Reasoning through replacements in a nanobody against the KaiC-like domain-containing protein

The target is the KaiC-like domain-containing protein from a Desulfurococcaceae archaeon; residues in both chains are numbered sequentially.

Target sequence: MRVISDLRELMEVVYGRDVVLVVISRTGVPEARVLQKTLRRIEEKSRGLVTTVMFLSEELKNDTVTISLFFKGVEVVRQDGIFGNEKKDYEALKWTISSVLNSRGVETPF

Starting nanobody sequence: QVQLQESGGGLVQAGGSLRLSCAASGYTFSTLHMGWYRQAPGKEREFVAAILSNGITAYADSVKGRFTISRDNAKNTVYLQMNSLKPEDTAVYYCAAAYSDNVSNTYWGQGTQVTVSS

Modelled complex:
Amino acid sequence: MRVISDLRELMEVVYGRDVVLVVISRTGVPEARVLQKTLRRIEEKSRGLVTTVMFLSEELKNDTVTISLFFKGVEVVRQDGIFGNEKKDYEALKWTISSVLNSRGVETPF
Amino acid sequence: QVQLQESGGGLVQAGGSLRLSCAASGYTFSTLHMGWYRQAPGKEREFVAAILSNGITAYADSVKGRFTISRDNAKNTVYLQMNSLKPEDTAVYYCAAAYSDNVSNTYWGQGTQVTVSS
């Protein structure tokens, strides 16, 4: 799991890997810090299939945490909001990631 | 085990609207993650939208801004409001559910046909 605040660095990761899950948040949002554990678990349980990024942006004007899933450089899913609970967020993201990847012929090890 | 029944499909002109419904039974609806998927002829089934047990929504990029997923826990029903329909939206639309505390299995409805003509 990487923490990134530079858009160019984010785009390098997104274009450099097949499957990237990006959490987009303002710096200092408590729910985003809870997600760091969830992201590490997703990366571990996916056996490296899913690369995870926490993208911290000072340009955001609210505390909404957004999740974007990128497949081969293209955003394929966007979710605004999270549970703010490690287990619930993990289960919800696992479902979304698996559903999208399976629909594109990618088996998930979850 | 949850059981799902879709309705509301049909034939519509491009630019038109349809509202799909999916009634769920056999499990506590308020604890389900619900979703809509679609499958066009010759293509894999693809994610369209999801609404989590707490009302958080997620959308495929191809439908964001045009489709709205919602749920009515009192009626055990999830909806997909489809606006600004395009011929590319033609597909069988499937309701899907997962248990929010264990998403190992996805449960599917039978599907409802949506056909968008030029």

Every structure and every verdict on binding here is computed, the verdicts being drawn from scores on predicted interfaces, and nothing has been measured in a laboratory.

The starting nanobody is the first template. In CDR1, Gly35 only grazes the target's Trp95; in CDR2, Leu52 packs against the target's Phe83 and Ala92. Indicate whether Gly35Tyr/Leu52Ile raises, lowers, or preserves binding to the target.

It is predicted to lower it, by a large margin. The mutant has no reliable predicted placement, so its new contacts cannot be read. Tyrosine is far bulkier than glycine and may not fit at position 35, but the pair was tested together and the blame cannot be divided.

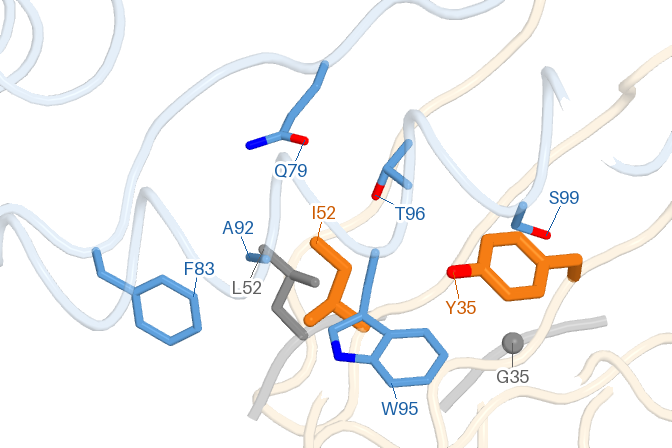
Close-up of Leu52Ile and Gly35Tyr, old side chains gray, new ones orange, and target residues including Phe83, Ala92 and Trp95 blue. These views use one predicted model apiece and draw its polar contacts as dashes; the discussion ignores those that don't recur across predictions.

The template is unchanged. Its CDR2 residue Ile56 packs on the target's Gln79, Gly81 and Ile82. In CDR3, Val103 packs on the target's Glu91, Lys94 and Trp95, and its backbone hydrogen-bonds to Glu91. Categorise Ile56Val/Val103Tyr: affinity-enhancing, affinity-reducing, or affinity-neutral.

Affinity-reducing, and strongly so, by prediction. Again the model settles on no dependable pose. Ile56Val is a small trim, whereas Val103Tyr puts a large aromatic ring where a compact side chain sat; that size change is a plausible cause, though not an isolated one.

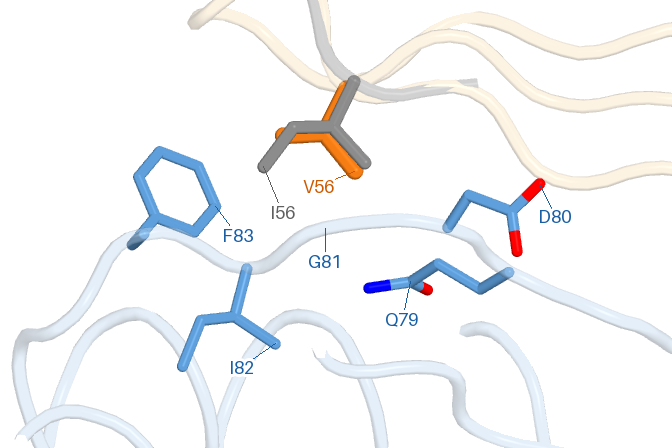
Close-up of Ile56Val with the target's Gln79, Asp80, Gly81, Ile82 and Phe83.

Still on the starting template, consider Leu52 again, with its packing on the target's Phe83 and Ala92, alongside Ala98 in CDR3, which packs on the target's Trp95. Explain whether the Leu52Val/Ala98Trp variant gains or loses affinity for the target compared with the template.

It loses affinity, heavily, according to the model. No contacts can be assigned with confidence. Valine offers less greasy surface than leucine, and tryptophan is much larger than alanine, so either replacement could be at fault.

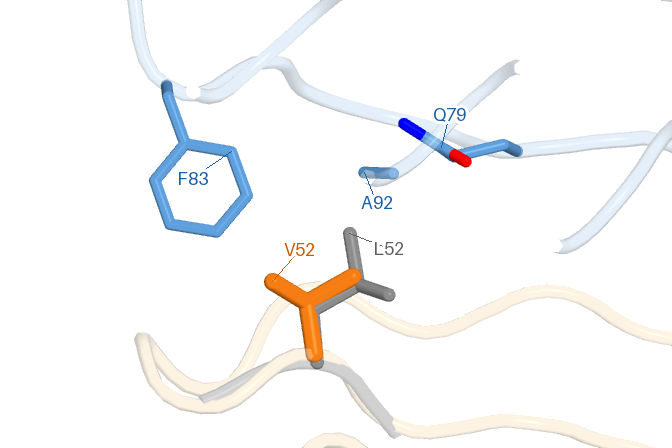
Close-up of Leu52Val, the variant laid onto the earlier design's pose, with the target's Gln79, Phe83 and Ala92.

The template stays put. Two CDR3 residues have light contacts: Ala96 brushes the target's Trp95, and Asp101 brushes the target's Lys87 and Glu91. Say what Ala96Lys/Asp101Asn does to the interaction with the target.

It is expected to loosen the interaction. Lys96 does pack on Trp95 and hydrogen-bond to the target's Ser99, and the binder's Ala50 and Leu52 now reach Trp95 too. But Asn101 keeps only a faint touch on Glu91, and the binder's Thr106 loses its hydrogen bond to Trp95. That lost bond may be part of the cost; the gains evidently do not make up for it.

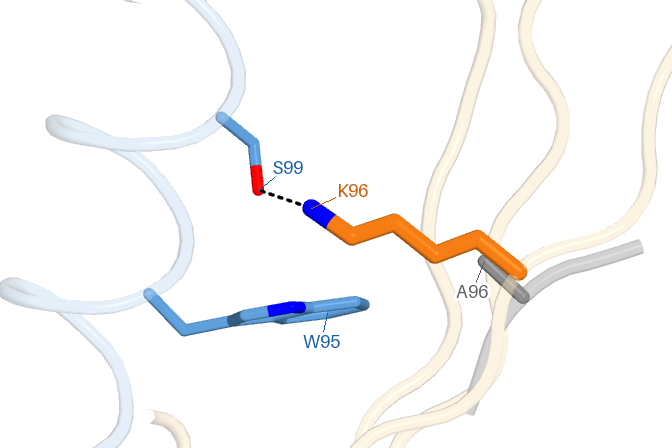
Close-up of Ala96Lys with the target's Trp95 and Ser99.

With the starting nanobody still the template, Met34 in CDR1 lightly touches the target's Trp95, and Ser104 in CDR3 lightly touches the target's Lys94. Does the Met34Leu/Ser104Asp variant represent an improvement in binding to the target?

Yes, a predicted improvement. Leu34 makes the same slight contact as methionine did, while Asp104 forms a salt bridge with Lys94. Opposite charges meeting here probably help, though the two replacements were not separated. Both are carried forward into a new template.

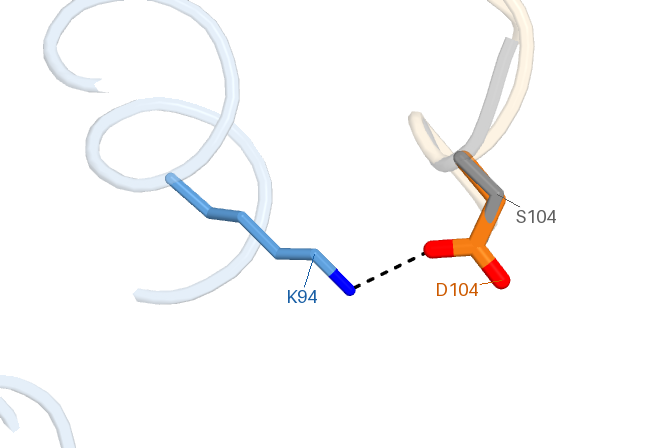
Close-up of Ser104Asp with the target's Lys94.

In the new template, Tyr59 at the end of CDR2 pairs backbone to backbone with the target's Arg78. Val103 still packs on the target's Glu91, Lys94 and Trp95, with its backbone bonded to Glu91. Indicate whether Tyr59Leu/Val103Leu raises, lowers, or preserves binding to the target.

The prediction is that it lowers it, greatly. The mutant's pose is too uncertain to show which contacts survive. Tyr59Leu removes an aromatic ring and Val103Leu adds bulk, but nothing here tells which matters more.

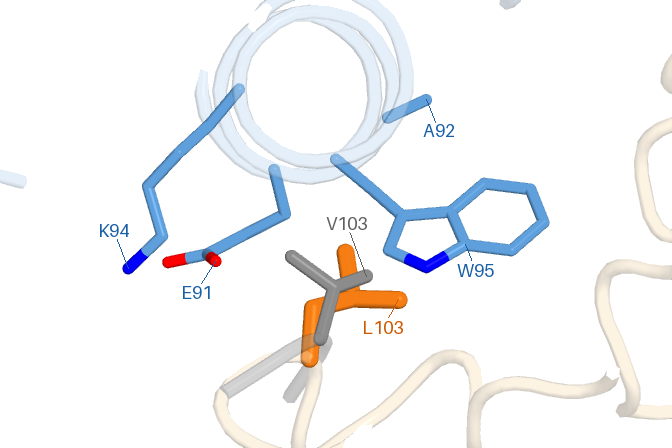
Close-up of Val103Leu with the target's Glu91, Ala92, Lys94 and Trp95.

The template keeps Leu34 and Asp104. Its neighbouring CDR1 residues Leu34 and Gly35 each make only slight contact with the target's Trp95. Categorise Leu34Val/Gly35Glu: affinity-enhancing, affinity-reducing, or affinity-neutral.

Affinity-reducing, with a large predicted loss. Val34 touches Trp95 as lightly as before. Glu35 looks busier, packing on Trp95 and hydrogen-bonding to the target's Thr96 and Ser99. A likely reading is that placing a bulky, charged side chain where glycine was costs more than those contacts return.

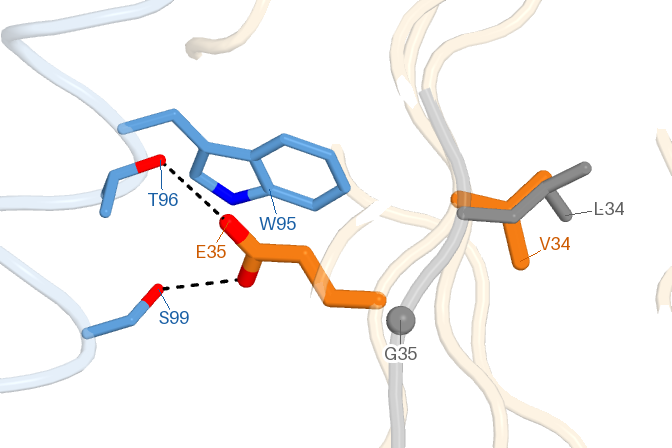
Close-up of Gly35Glu and Leu34Val with the target's Trp95, Thr96 and Ser99.

On the same template, return to CDR2: Leu52 packs on the target's Phe83 and Ala92, and Ile56 on the target's Gln79, Gly81 and Ile82. Explain whether the Leu52Phe/Ile56Val variant gains or loses affinity for the target compared with the template.

It is predicted to gain affinity. Phe52 packs on Gln79, Phe83, Ala92 and Trp95, while Val56 keeps all of isoleucine's contacts. The binder's His33 gives up its packing on Ala92. The broader aromatic surface at position 52 probably suits the target's own aromatic residues. Both replacements join the template.

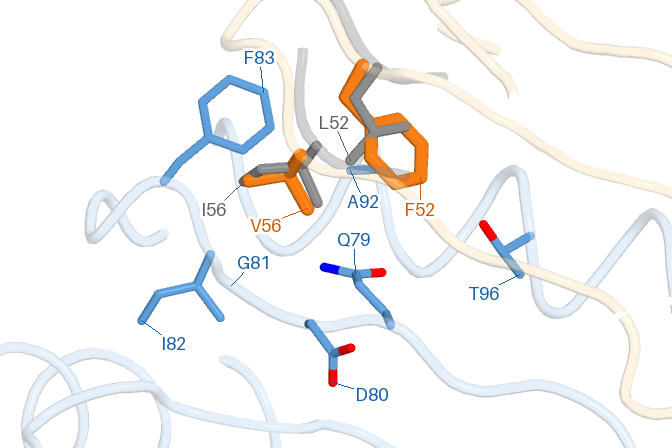
Close-up of Ile56Val and Leu52Phe with target residues including Gln79, Ile82, Phe83 and Ala92.

In the updated template, Ser53 in CDR2 skims the target's Phe83, and Asn102 in CDR3 skims the target's Glu91. Say what Ser53Asp/Asn102Thr does to the interaction with the target.

It loosens the interaction a great deal, in the model's estimate. Yet Asp53 and Thr102 make the same slight contacts as their predecessors, so the contacts do not explain the size of the drop. A new negative charge beside a greasy phenylalanine is one possible factor.

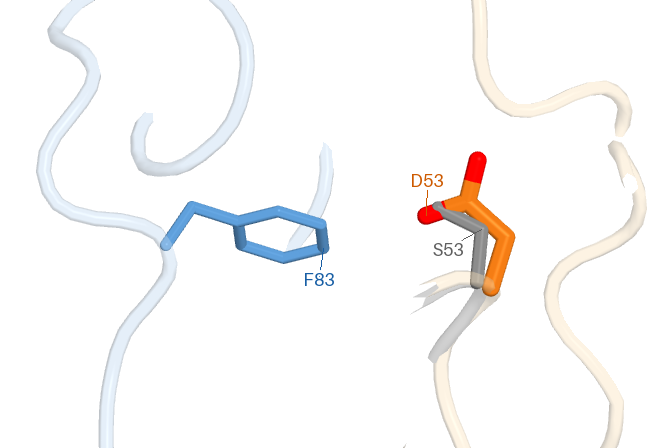
Close-up of Ser53Asp with the target's Phe83.

The template still has Ser53, lightly touching the target's Phe83, and Val103, packed on the target's Glu91, Lys94 and Trp95 with a backbone bond to Glu91. Does the Ser53Thr/Val103Thr variant represent an improvement in binding to the target?

Yes, an improvement is predicted. Thr53 changes little in contact. Thr103 keeps the backbone bond and adds side-chain hydrogen bonds to Glu91, including its backbone, though it no longer packs on Lys94. His33 regains Ala92, while Phe52 lets go of Gln79. The polar hydroxyl at 103 may help beside Glu91. Both threonines enter the template.

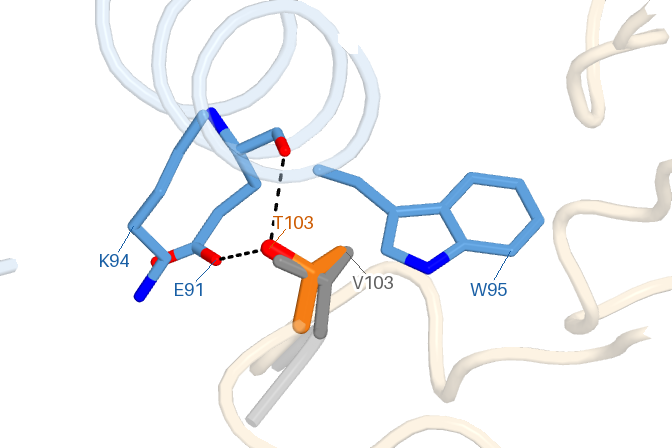
Close-up of Val103Thr with the target's Glu91, Lys94 and Trp95.

Now two CDR3 residues that meet the target's Trp95: Ala98 packs on it and Thr106 hydrogen-bonds to it. Indicate whether Ala98Pro/Thr106Glu raises, lowers, or preserves binding to the target.

It lowers it sharply, by prediction, and no firm pose emerges. Proline stiffens the loop and glutamate brings both charge and length; either could disturb the contacts with Trp95, and the test does not say which.

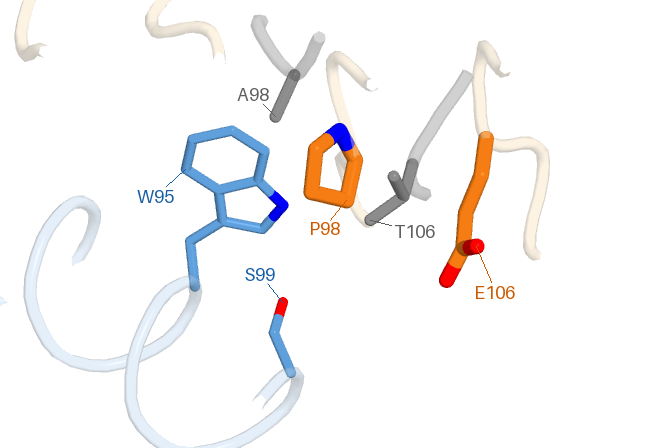
Close-up of Ala98Pro and Thr106Glu, the variant laid onto the earlier design's pose, with the target's Trp95 and Ser99.

In the unchanged template's CDR2, Asn54 packs on the target's Phe83 and hydrogen-bonds to the backbone of Ile82, while Ala58 packs on the target's Gln79. Categorise Asn54Tyr/Ala58Arg: affinity-enhancing, affinity-reducing, or affinity-neutral.

Affinity-reducing, and the computed loss is large. Arg58 gains hydrogen bonds to Gln79, Thr96 and the backbone of Ala92, and also packs on Leu93. Tyr54, however, merely grazes the target's Lys88. Elsewhere His33 loses Phe83 and Ala92, and Val56 loses Gly81. The bulk of the new side chains may have displaced these better contacts.

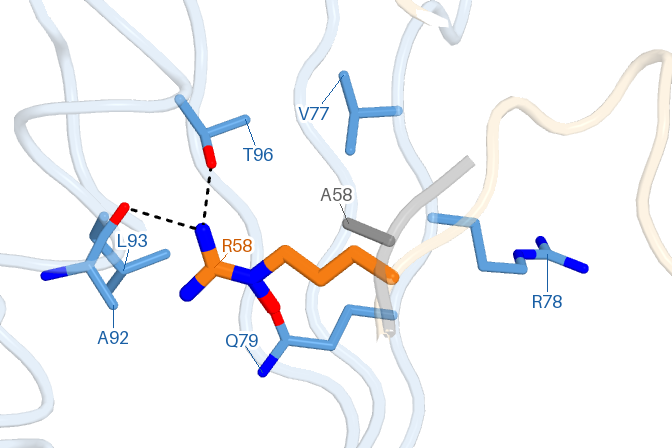
Close-up of Ala58Arg with target residues including Gln79, Ala92, Leu93 and Thr96.

Two more CDR3 residues of the same template sit at the edge: Ser100 lightly touches the target's Glu91, and Asn102 lightly touches Glu91 and Lys94. Explain whether the Ser100Ala/Asn102Ser variant gains or loses affinity for the target compared with the template.

Neither; affinity is predicted to be about the same. Ala100 and Ser102 still touch Glu91 faintly, and only the slight contact with Lys94 goes. Small side chains with weak contacts probably had little to lose. The template stands.

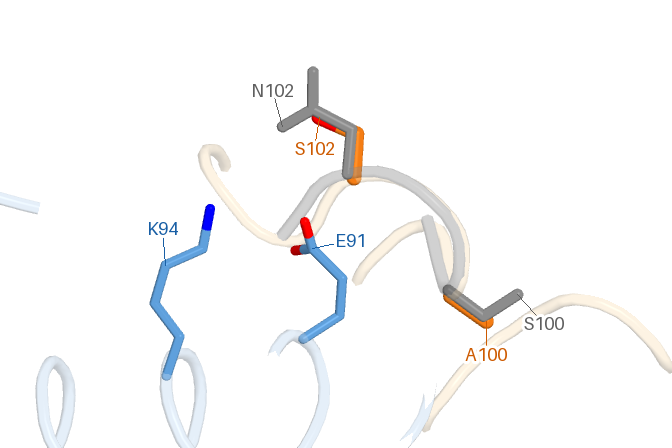
Close-up of Asn102Ser and Ser100Ala with the target's Glu91 and Lys94.

Leu34 lightly touches the target's Trp95. Thr103 packs on the target's Glu91 and Trp95 and bonds to Glu91 through both side chain and backbone. Say what Leu34Met/Thr103Val does to the interaction with the target.

Nothing notable; the interaction is expected to hold. Met34 touches Trp95 just as lightly. Val103 loses the side-chain hydrogen bonds but keeps the backbone one and packs on Lys94 again. His33 loses Ala92, and the binder's Lys64 loses a salt bridge with the target's Asp80. Regained greasy packing may offset some of this, but the contacts do not fully explain the balance. The template is kept.

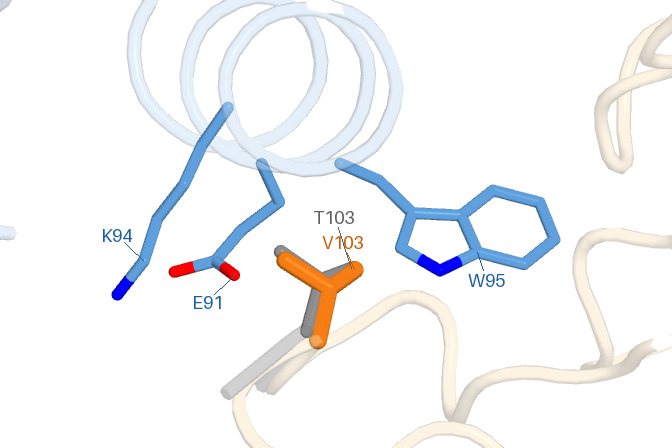
Close-up of Thr103Val with the target's Glu91, Lys94 and Trp95.

In the template, Leu34 has its slight contact with the target's Trp95, and Ala58 packs on the target's Gln79. Does the Leu34Phe/Ala58Val variant represent an improvement in binding to the target?

No; predicted binding is neither better nor worse to any clear degree. Phe34 still only brushes Trp95. Val58 packs on Val77 as well as Gln79, but His33 loses Ala92. A little extra greasy surface at 58 seems tolerable rather than useful. Neither replacement is kept.

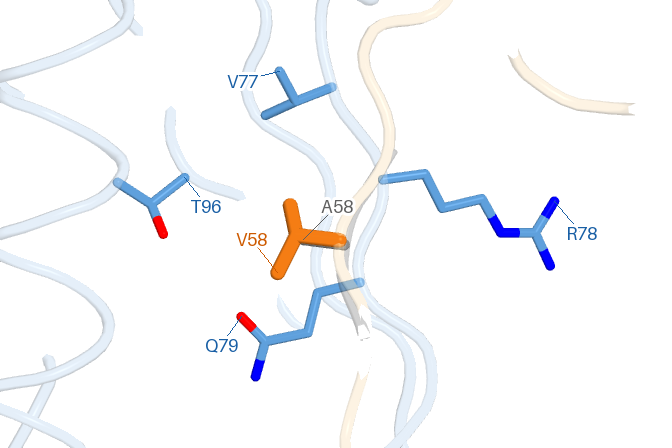
Close-up of Ala58Val with the target's Val77, Arg78, Gln79 and Thr96.

The template has Val56 on the target's Gln79, Gly81 and Ile82, and Thr103 with its packing and several hydrogen bonds at the target's Glu91. Indicate whether Val56Ile/Thr103Pro raises, lowers, or preserves binding to the target.

It lowers it, the model predicts. Ile56 makes the same contacts as valine. Pro103 still packs on Glu91 and Trp95, but every hydrogen bond there is gone. So are Asn54's bond to the Ile82 backbone and the contacts of the binder's Asp61 with the target's Val76. Proline lacks threonine's hydroxyl, which may contribute.

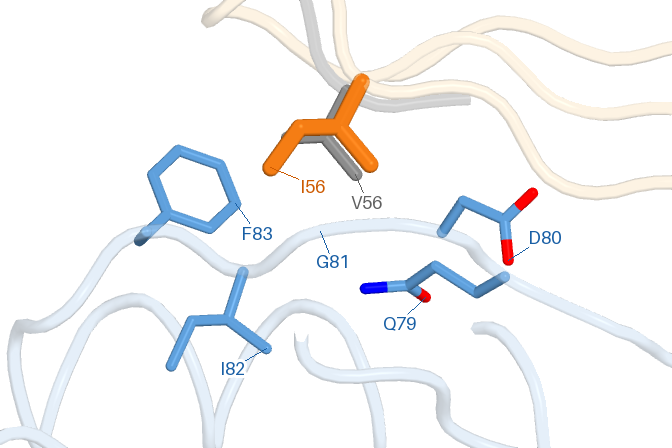
Close-up of Val56Ile with target residues including Gln79, Gly81, Ile82 and Phe83.

The overall best is therefore the template with Leu34, Phe52, Thr53, Val56, Thr103 and Asp104, predicted to bind far better than the starting nanobody.

Final nanobody sequence: QVQLQESGGGLVQAGGSLRLSCAASGYTFSTLHLGWYRQAPGKEREFVAAIFTNGVTAYADSVKGRFTISRDNAKNTVYLQMNSLKPEDTAVYYCAAAYSDNTDNTYWGQGTQVTVSS

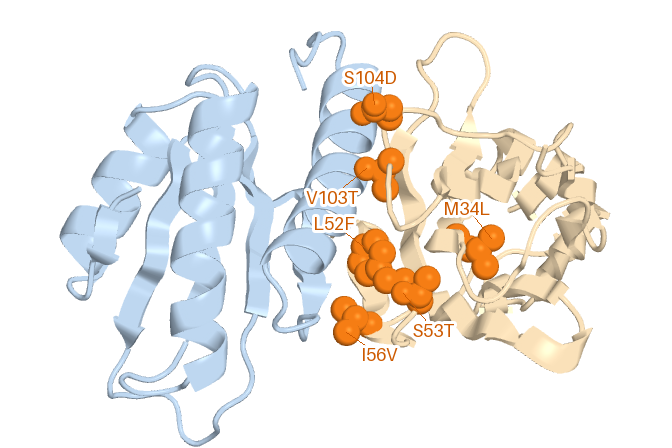
The whole final complex, target pale blue and binder pale orange, with side chains that differ from the start as orange spheres.

What does this target want from a binder? The predictions favor a broad aromatic side chain at position 52, facing the target's Phe83, Ala92 and Trp95; isoleucine and valine there appeared only in losing pairs. Position 56 wants a compact greasy residue, and valine and isoleucine make the same contacts. Position 103 favors threonine or valine beside Glu91, whereas tyrosine, leucine and proline all came with losses. An acidic residue at 104 can pair with Lys94. Position 34 tolerates leucine, methionine or phenylalanine. Keep glycine at 35, the small alanine at 98, and asparagine at 54 with its bond to the Ile82 backbone. At 58, alanine or valine looks safer than arginine. Be wary of adding charge at 35, 53, 96 or 106, and do not count new hydrogen bonds as proof of a gain. Because every mutant carried two replacements, these remain leanings, not settled rules for single positions.